# Antibody swaps against a sigma-70 ECF-like domain

The target is the RNA polymerase sigma-70 ECF-like HTH domain-containing protein of *Novipirellula artificiosorum*.

Target (residues written without a prefix): MRRIKLLSDEALESLAEAAVPISAELSERRTALSDCLKKLPSSDHDLIRQKYFEGLSVGEMSIRLGRSTHAIYRELSKVHGLLLRCVKRASTEVLS

Starting antibody Fv (heavy chain H: and light chain L:, each numbered sequentially): VH: QVQLVQSGAEVKETGESLNISCKVSGNSFIFLFFSWVRQMPGNGLEWMGRIVPAESYTNYRPSFQGHVTISADKSTSTAYLQWRSLKASDTAMYYCAREGVYYDDDSYHTGALEIWGQGTMVTVSS VL: EIVMTQSPLTLPVTPGAPASISCRSSQSILDDDGNTYLDWYLQKPGQSPQLLIYLVSNRASGVPDRFSGSGSGTDFTLKISRVEAEDVGVYYCMQNLDKIDFGQGTRLEIK

Modelled complex:
Amino acid sequence: MRRIKLLSDEALESLAEAAVPISAELSERRTALSDCLKKLPSSDHDLIRQKYFEGLSVGEMSIRLGRSTHAIYRELSKVHGLLLRCVKRASTEVLS
Amino acid sequence: QVQLVQSGAEVKETGESLNISCKVSGNSFIFLFFSWVRQMPGNGLEWMGRIVPAESYTNYRPSFQGHVTISADKSTSTAYLQWRSLKASDTAMYYCAREGVYYDDDSYHTGALEIWGQGTMVTVSS
Amino acid sequence: EIVMTQSPLTLPVTPGAPASISCRSSQSILDDDGNTYLDWYLQKPGQSPQLLIYLVSNRASGVPDRFSGSGSGTDFTLKISRVEAEDVGVYYCMQNLDKIDFGQGTRLEIK
């Protein structure tokens, strides 16, 4: 039976390394990333959930979503960019 | 300011192996597409394949499948194009190029080859 | 494989005159995301290729407004409103729906 991990520390850290490679304190980066995930449109959140929390390969996602692997990688790259920008903004808001 | 810096020109003989490189400076190397493009003397551009370094996922033009290997090293932000055994017909200019991605900020990256390396000339003699 | 067919293959132009290059794809290159992944590149003599136009009609950064792209379906056009000496080189259309295919190239010459 496949185990579904919701916001596990391991999955969050894997996503942080892939999408948010910034020099910030690990706990602060993880908190900001978790908050930014909540702000994603549902389709974007679903891609991250499948990739990082359910642990699907892009090949498995391609079959599930009926899209080419190239299209899935393109969408993931877009979502990673959104997350990076969101986390950077959260860091600068501390200076209010 | 992302730059792609390729390794220097190569002069080789048929049957030799070769590994040429494309080093990325600047931001992220992960989840970007890096393509290799061949230009034989006097000819047009021919896409050879691409890699997504995060997954080591490669996608080849069928005519190059099995003849070359595309790989990447995340720790050095470097993509590679490798031959196990060169042919005289491998004489060409080789470019690496990075495919842009869509960002929801100042940049629009739309699947275009936005950044190109300077090229690596490979000459293979018998 | 999507065959990208350019015409003409050689285009001699008087300086200041307009130029037009056609590109036709063997099948639709419209993605499910609503984008048509059709680009134009220029390779000036002795240089690496450079992006001119992406997604059919968008000029890349630093590209003069005398360059424009248009088209839909399988038929696409690059236009240069007034050709300048610096525009000499080979122009390629390219599709990137899944794999990449270039057109044969159009060599623009000043006559």

None of these binders was made or assayed, so every structure and binding effect is a prediction.

## Trial 1: H:E99Q and H:D104E

With H:E99Q and H:D104E, predicted affinity falls. In the starting design, H:E99 hydrogen-bonds to target H70, and H:D104 forms a backbone hydrogen bond with R85. One swap removes a charge and the other lengthens a side chain, but the variant cannot be placed reliably, so the cause is unclear. The starting design remains the baseline.

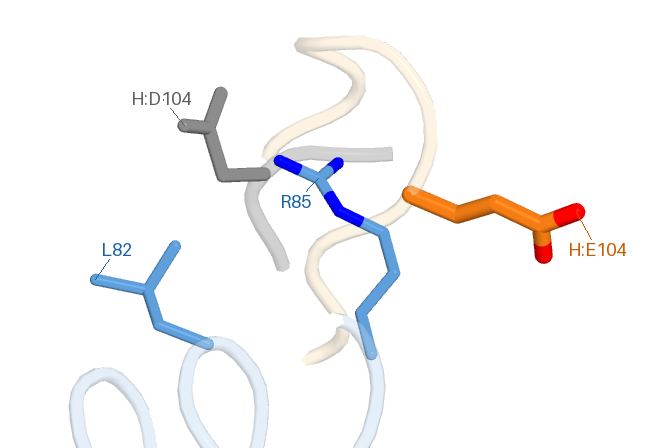
H:D104E near target L82 and R85, overlaid on the earlier pose, with the old side chain gray, the new one orange and target residues blue. These views use one predicted model apiece and draw its polar contacts as dashes; the description keeps to bonds found in a majority of the models.

## Trial 2: H:F31Y and H:Y102R

Swapping in H:F31Y and H:Y102R leaves predicted affinity about level. H:F31 lies against A18, S77 and H80, with a backbone hydrogen bond to S77. Tyrosine gives up that bond and A18 but reaches Y73, so the ring may compensate. At H:102, arginine loses the tyrosine's packing on K78. Neither swap is kept.

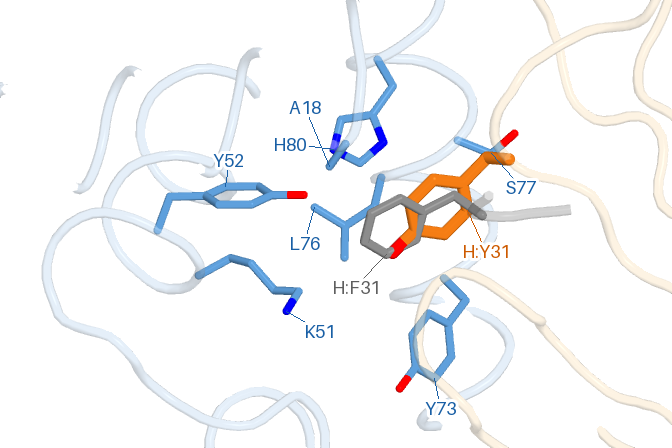
H:F31Y among target residues including A18, Y73, S77 and H80.

## Trial 3: L:D33R and L:Y37H

Together, L:D33R and L:Y37H are predicted to destabilize the complex severely. L:D33 sits near the like-charged E75, which makes charge reversal look attractive, but target arginines are also close. L:Y37 both stacks against R74 and hydrogen-bonds to it. Added positive charge or a smaller ring could be responsible, though no trustworthy pose emerges. The baseline stands.

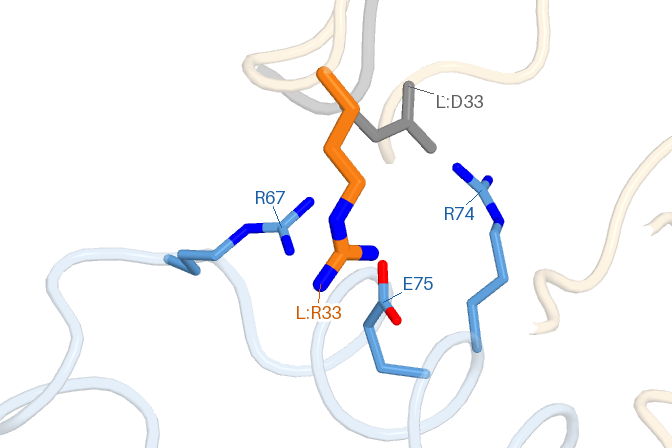
L:D33R near target R67, R74 and E75, overlaid on the earlier pose.

## Trial 4: H:V52F and H:G111D

The variant carrying H:V52F and H:G111D is predicted to bind more tightly. Valine only grazes Y73, whereas the larger phenylalanine rests against Y73 and S77. Aspartate forms a salt bridge with R74, where glycine had no lasting contact. These gains seem to outweigh the loss of H:F31's packing on S77 and H:E99's bond to H70, though their separate shares are unknown. This becomes the baseline.

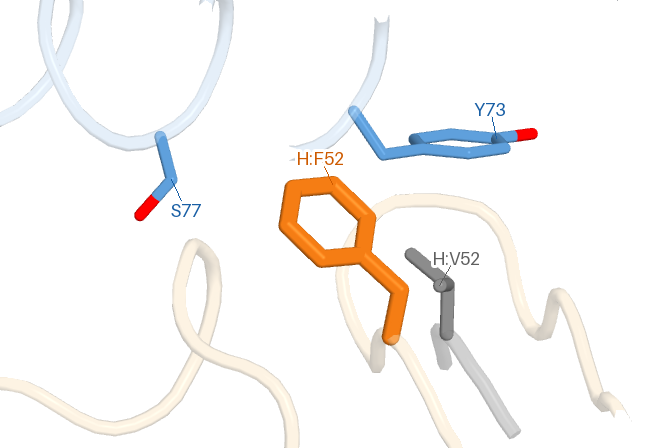
H:V52F beside target Y73 and S77.

## Trial 5: H:Y108T and L:Y37D

Predicted affinity drops with H:Y108T and L:Y37D. Threonine loses the tyrosine's contacts with K78 and G81, although H:H109 now meets K78. L:D37 hardly reaches R74, suggesting that a short acid cannot replace a ring lying along the arginine. The L:D31–R67 salt bridge and L:L97's backbone bond to H70 also disappear. Both swaps are discarded.

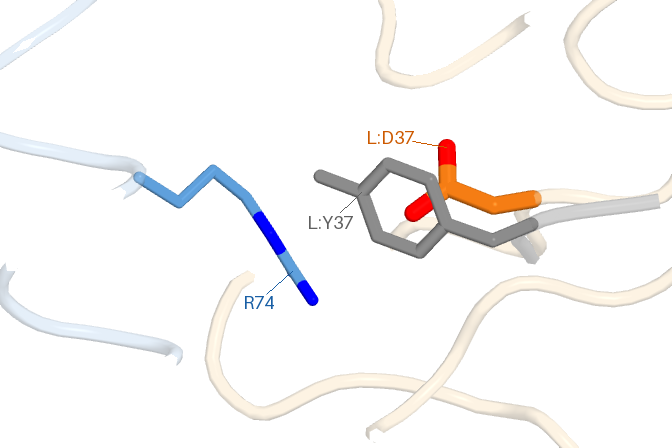
L:Y37D beside target R74, with the old binder overlaid on the new pose.

## Trial 6: H:I30T and H:E55I

H:I30T with H:E55I sends predicted affinity sharply down. H:I30 only brushes A18, but H:E55 forms a salt bridge with K51 and leans on Y73. Isoleucine cannot pair with lysine, a plausible cost that remains uncertain without a dependable pose. The baseline is unchanged.

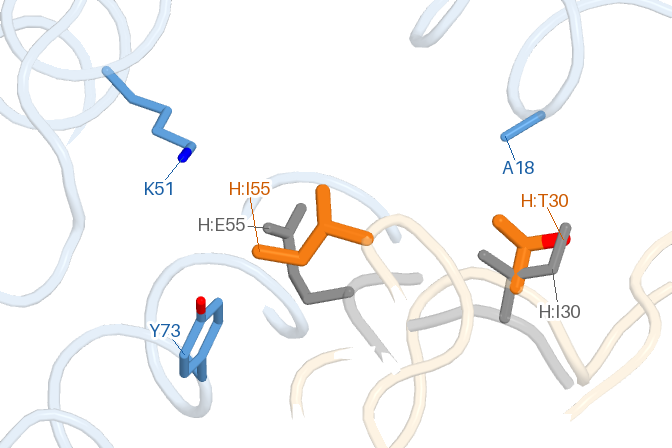
H:E55I and H:I30T with target A18, K51 and Y73.

## Trial 7: H:D105E and H:D106W

The pair H:D105E and H:D106W makes little difference to predicted binding. Glutamate trades a backbone hydrogen bond to R85 for glancing contact with R85 and R89. Tryptophan, despite its bulk, skims L82 and R85 just as aspartate does. L:L97's bond to H70 is lost too. The swaps are set aside.

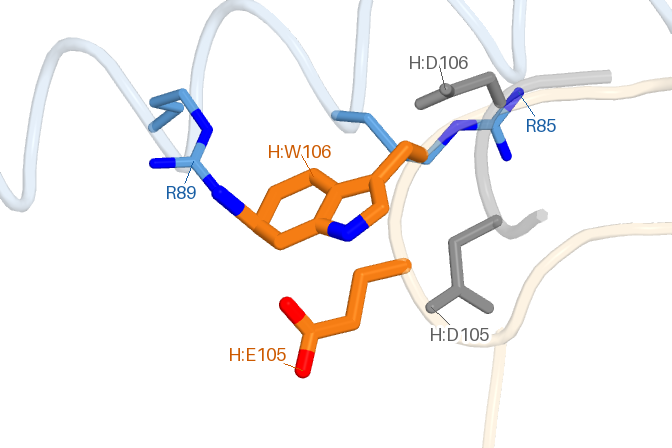
H:D106W and H:D105E near target R85 and R89.

## Trial 8: H:E55M and L:N96S

With H:E55M and L:N96S, the antibody is predicted to bind far more weakly. Methionine has glutamate's reach but no charge to offer K51, and serine replaces a residue whose backbone bonds to R74. The pose is again unresolved. This second uncharged replacement hints that H:55 needs a polar, acidic tip, but neither trial isolates it. The baseline holds.

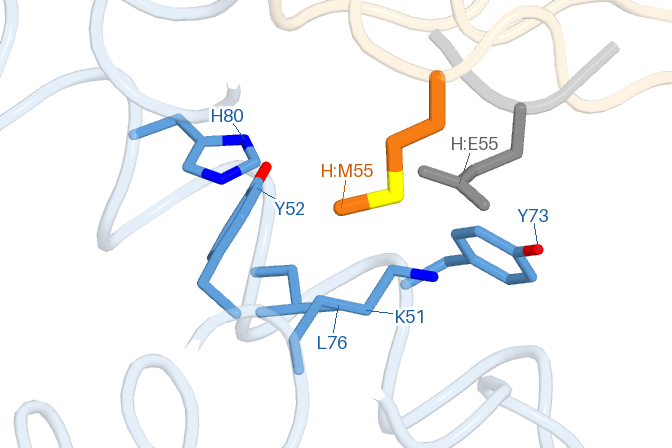
H:E55M among target residues including K51, Y52 and Y73.

## Trial 9: H:F31N and L:L97Y

Introducing H:F31N and L:L97Y is predicted to destabilize the complex. Asparagine keeps the backbone bond to S77 and adds a hydrogen bond to H80, but loses the ring's contacts with A18 and A19. L:Y97 retains neither of leucine's backbone bonds, to H70 and R74, and the L:D31–R67 salt bridge breaks. The new bond apparently cannot repay these losses, and the variant is dropped.

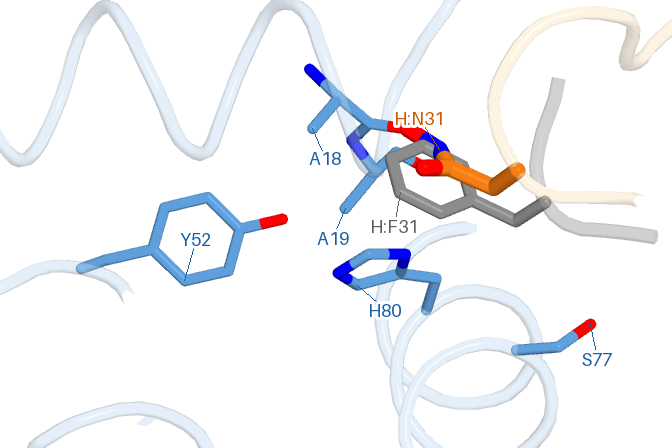
H:F31N with target residues including A18, A19, S77 and H80.

## Trial 10: H:F31Y and H:D105A

Predicted affinity is essentially unchanged by H:F31Y and H:D105A. Tyrosine preserves the S77 backbone bond and the packing on H80, while leaving A18 and A19. Alanine loses the backbone bond to R85. Taken with trials 2 and 7, this suggests that H:31 accepts either ring and that H:105 contributes little. The baseline stays.

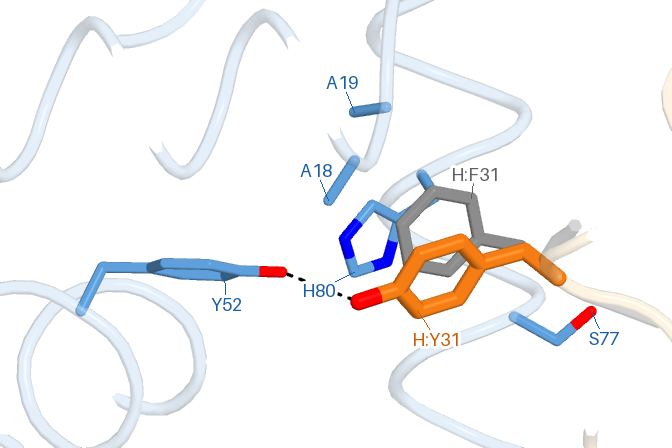
H:F31Y near target A18, A19, S77 and H80.

## Trial 11: H:E55D and H:S107Y

Predicted affinity rises with H:E55D and H:S107Y. The shorter acid keeps the K51 salt bridge and the packing on Y73, and adds a hydrogen bond to Y73. Neither serine nor tyrosine at H:107 holds a consistent contact here. The extra bond is the visible explanation, although an indirect effect of H:Y107 is possible. Both swaps enter the baseline.

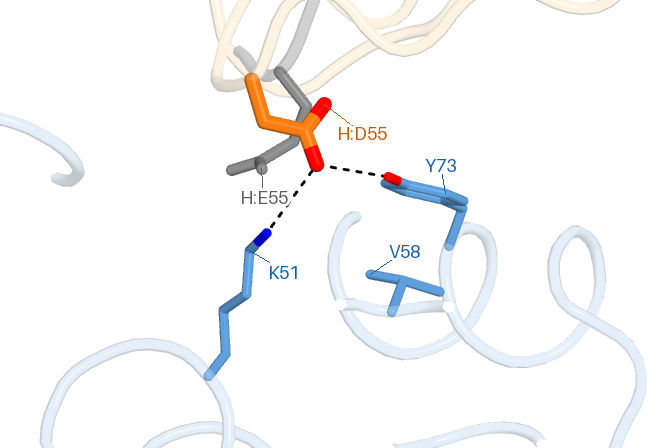
H:E55D with target K51, V58 and Y73.

## Trial 12: H:Y108D and L:D32S

Combining H:Y108D and L:D32S has no clear effect on predicted affinity. H:D108 abandons the tyrosine's packing on K78 and G81, while L:S32 comes only lightly against G66 and R67, where aspartate made no stable contact. The ring at H:108 therefore looks dispensable. The baseline is retained.

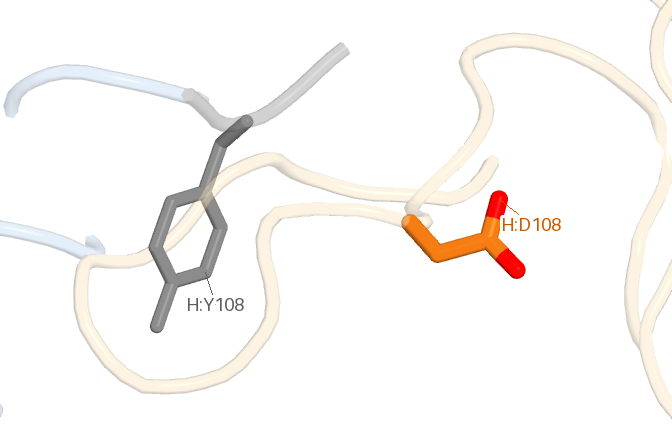
H:Y108D, with the old binder overlaid on the new pose and no target residue near enough to draw.

## Trial 13: L:Y37A and L:N96W

The design with L:Y37A and L:N96W is predicted to bind more weakly. Alanine loses the ring's contact with R74. Tryptophan packs on that arginine, but the backbone bonds to it from L:96 and L:97 vanish. New salt bridges from L:D33 to R67 and R74 seem insufficient to compensate. Neither swap is carried forward.

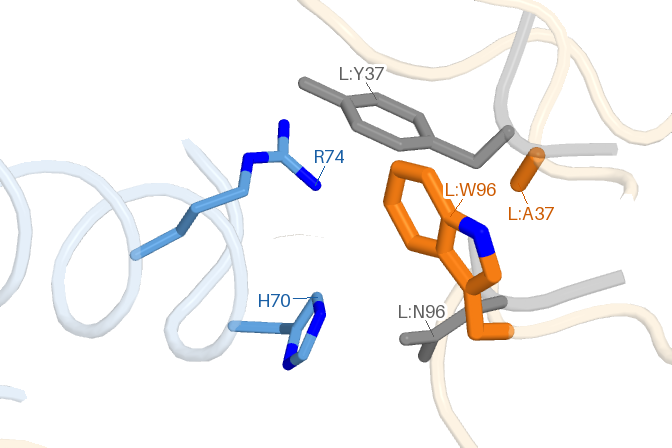
L:N96W and L:Y37A near target H70 and R74.

## Trial 14: H:P53L and H:Y108D

H:P53L and H:Y108D are predicted to stabilize the complex. Neither new side chain engages the target steadily, and both the H:108 packing and the H:D55–K51 salt bridge are lost. However, H:F29 now settles against H80, G81 and L84. Removing proline may let the neighboring loops rearrange. The level result with H:Y108D in trial 12 fits that idea, though H:P53L is never tried alone. This is the new baseline.

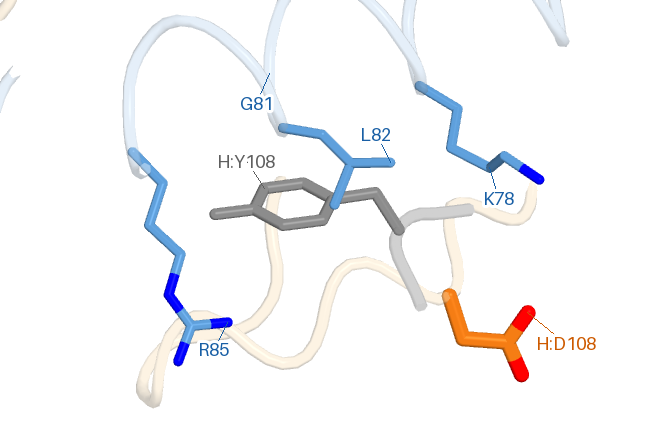
H:Y108D near target K78, G81, L82 and R85.

## Trial 15: H:F52L and L:N96Y

With H:F52L and L:N96Y, predicted affinity falls steeply. Leucine still contacts Y73 and the L:96 backbone still bonds to R74, but the antibody shifts. H:F29, H:I30 and H:F31 gain contacts with A19, A18 and Y73, respectively. Meanwhile H:F33 leaves H70, H:D55 stops packing on Y73, and H:Y57 loses its hydrogen bond to T69. The changed side-chain shapes may unsettle the central fit. The baseline stands.

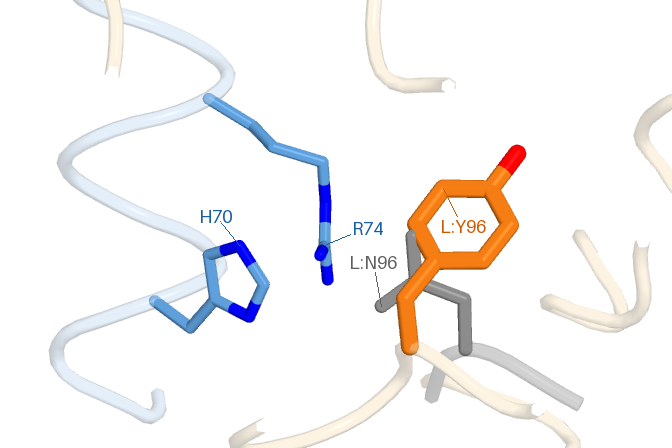
L:N96Y beside target H70 and R74.

## The resulting design

The best design comes from trial 14 and carries H:V52F, H:P53L, H:E55D, H:S107Y, H:Y108D and H:G111D. It is predicted to bind far more tightly than the start, with moderate confidence in the interface. In this model H:Y107 lies against K78 and G81 and hydrogen-bonds to the S77 backbone.

Final sequence: VH: QVQLVQSGAEVKETGESLNISCKVSGNSFIFLFFSWVRQMPGNGLEWMGRIFLADSYTNYRPSFQGHVTISADKSTSTAYLQWRSLKASDTAMYYCAREGVYYDDDYDHTDALEIWGQGTMVTVSS VL: EIVMTQSPLTLPVTPGAPASISCRSSQSILDDDGNTYLDWYLQKPGQSPQLLIYLVSNRASGVPDRFSGSGSGTDFTLKISRVEAEDVGVYYCMQNLDKIDFGQGTRLEIK

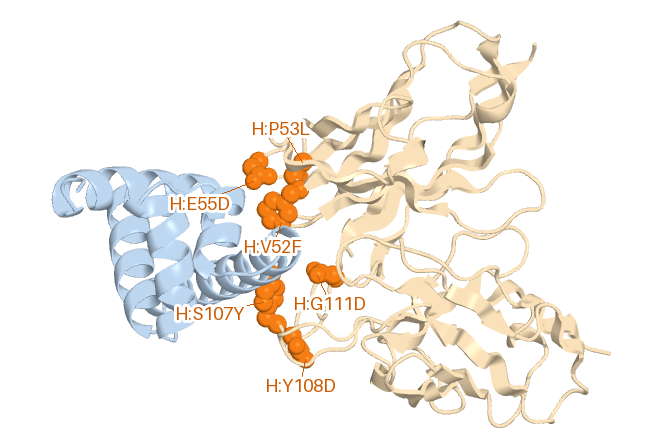
The final complex, with the target pale blue, the binder pale orange and the changed side chains as orange spheres.

## What the target wants

The predictions favor aromatic side chains along the target helix from T69 to L84. H:F33, H:F52 and H:Y57 surround Y73, while H:F29 and H:F31 cover H80 and its neighbors. H:55 suits a short acid that can hydrogen-bond to Y73, even without a K51 salt bridge.

R74 is best met by acids at H:111 and L:31, a tyrosine at L:37, and the backbones of L:N96 and L:L97. L:D31 also pairs with R67, and H:R50 hydrogen-bonds to H70.

Although swaps were always paired, the predictions argue against hydrophobic replacements at H:55, leucine at H:52, and changes to L:Y37, L:N96 or L:L97. H:105, H:106 and H:108 appear more forgiving.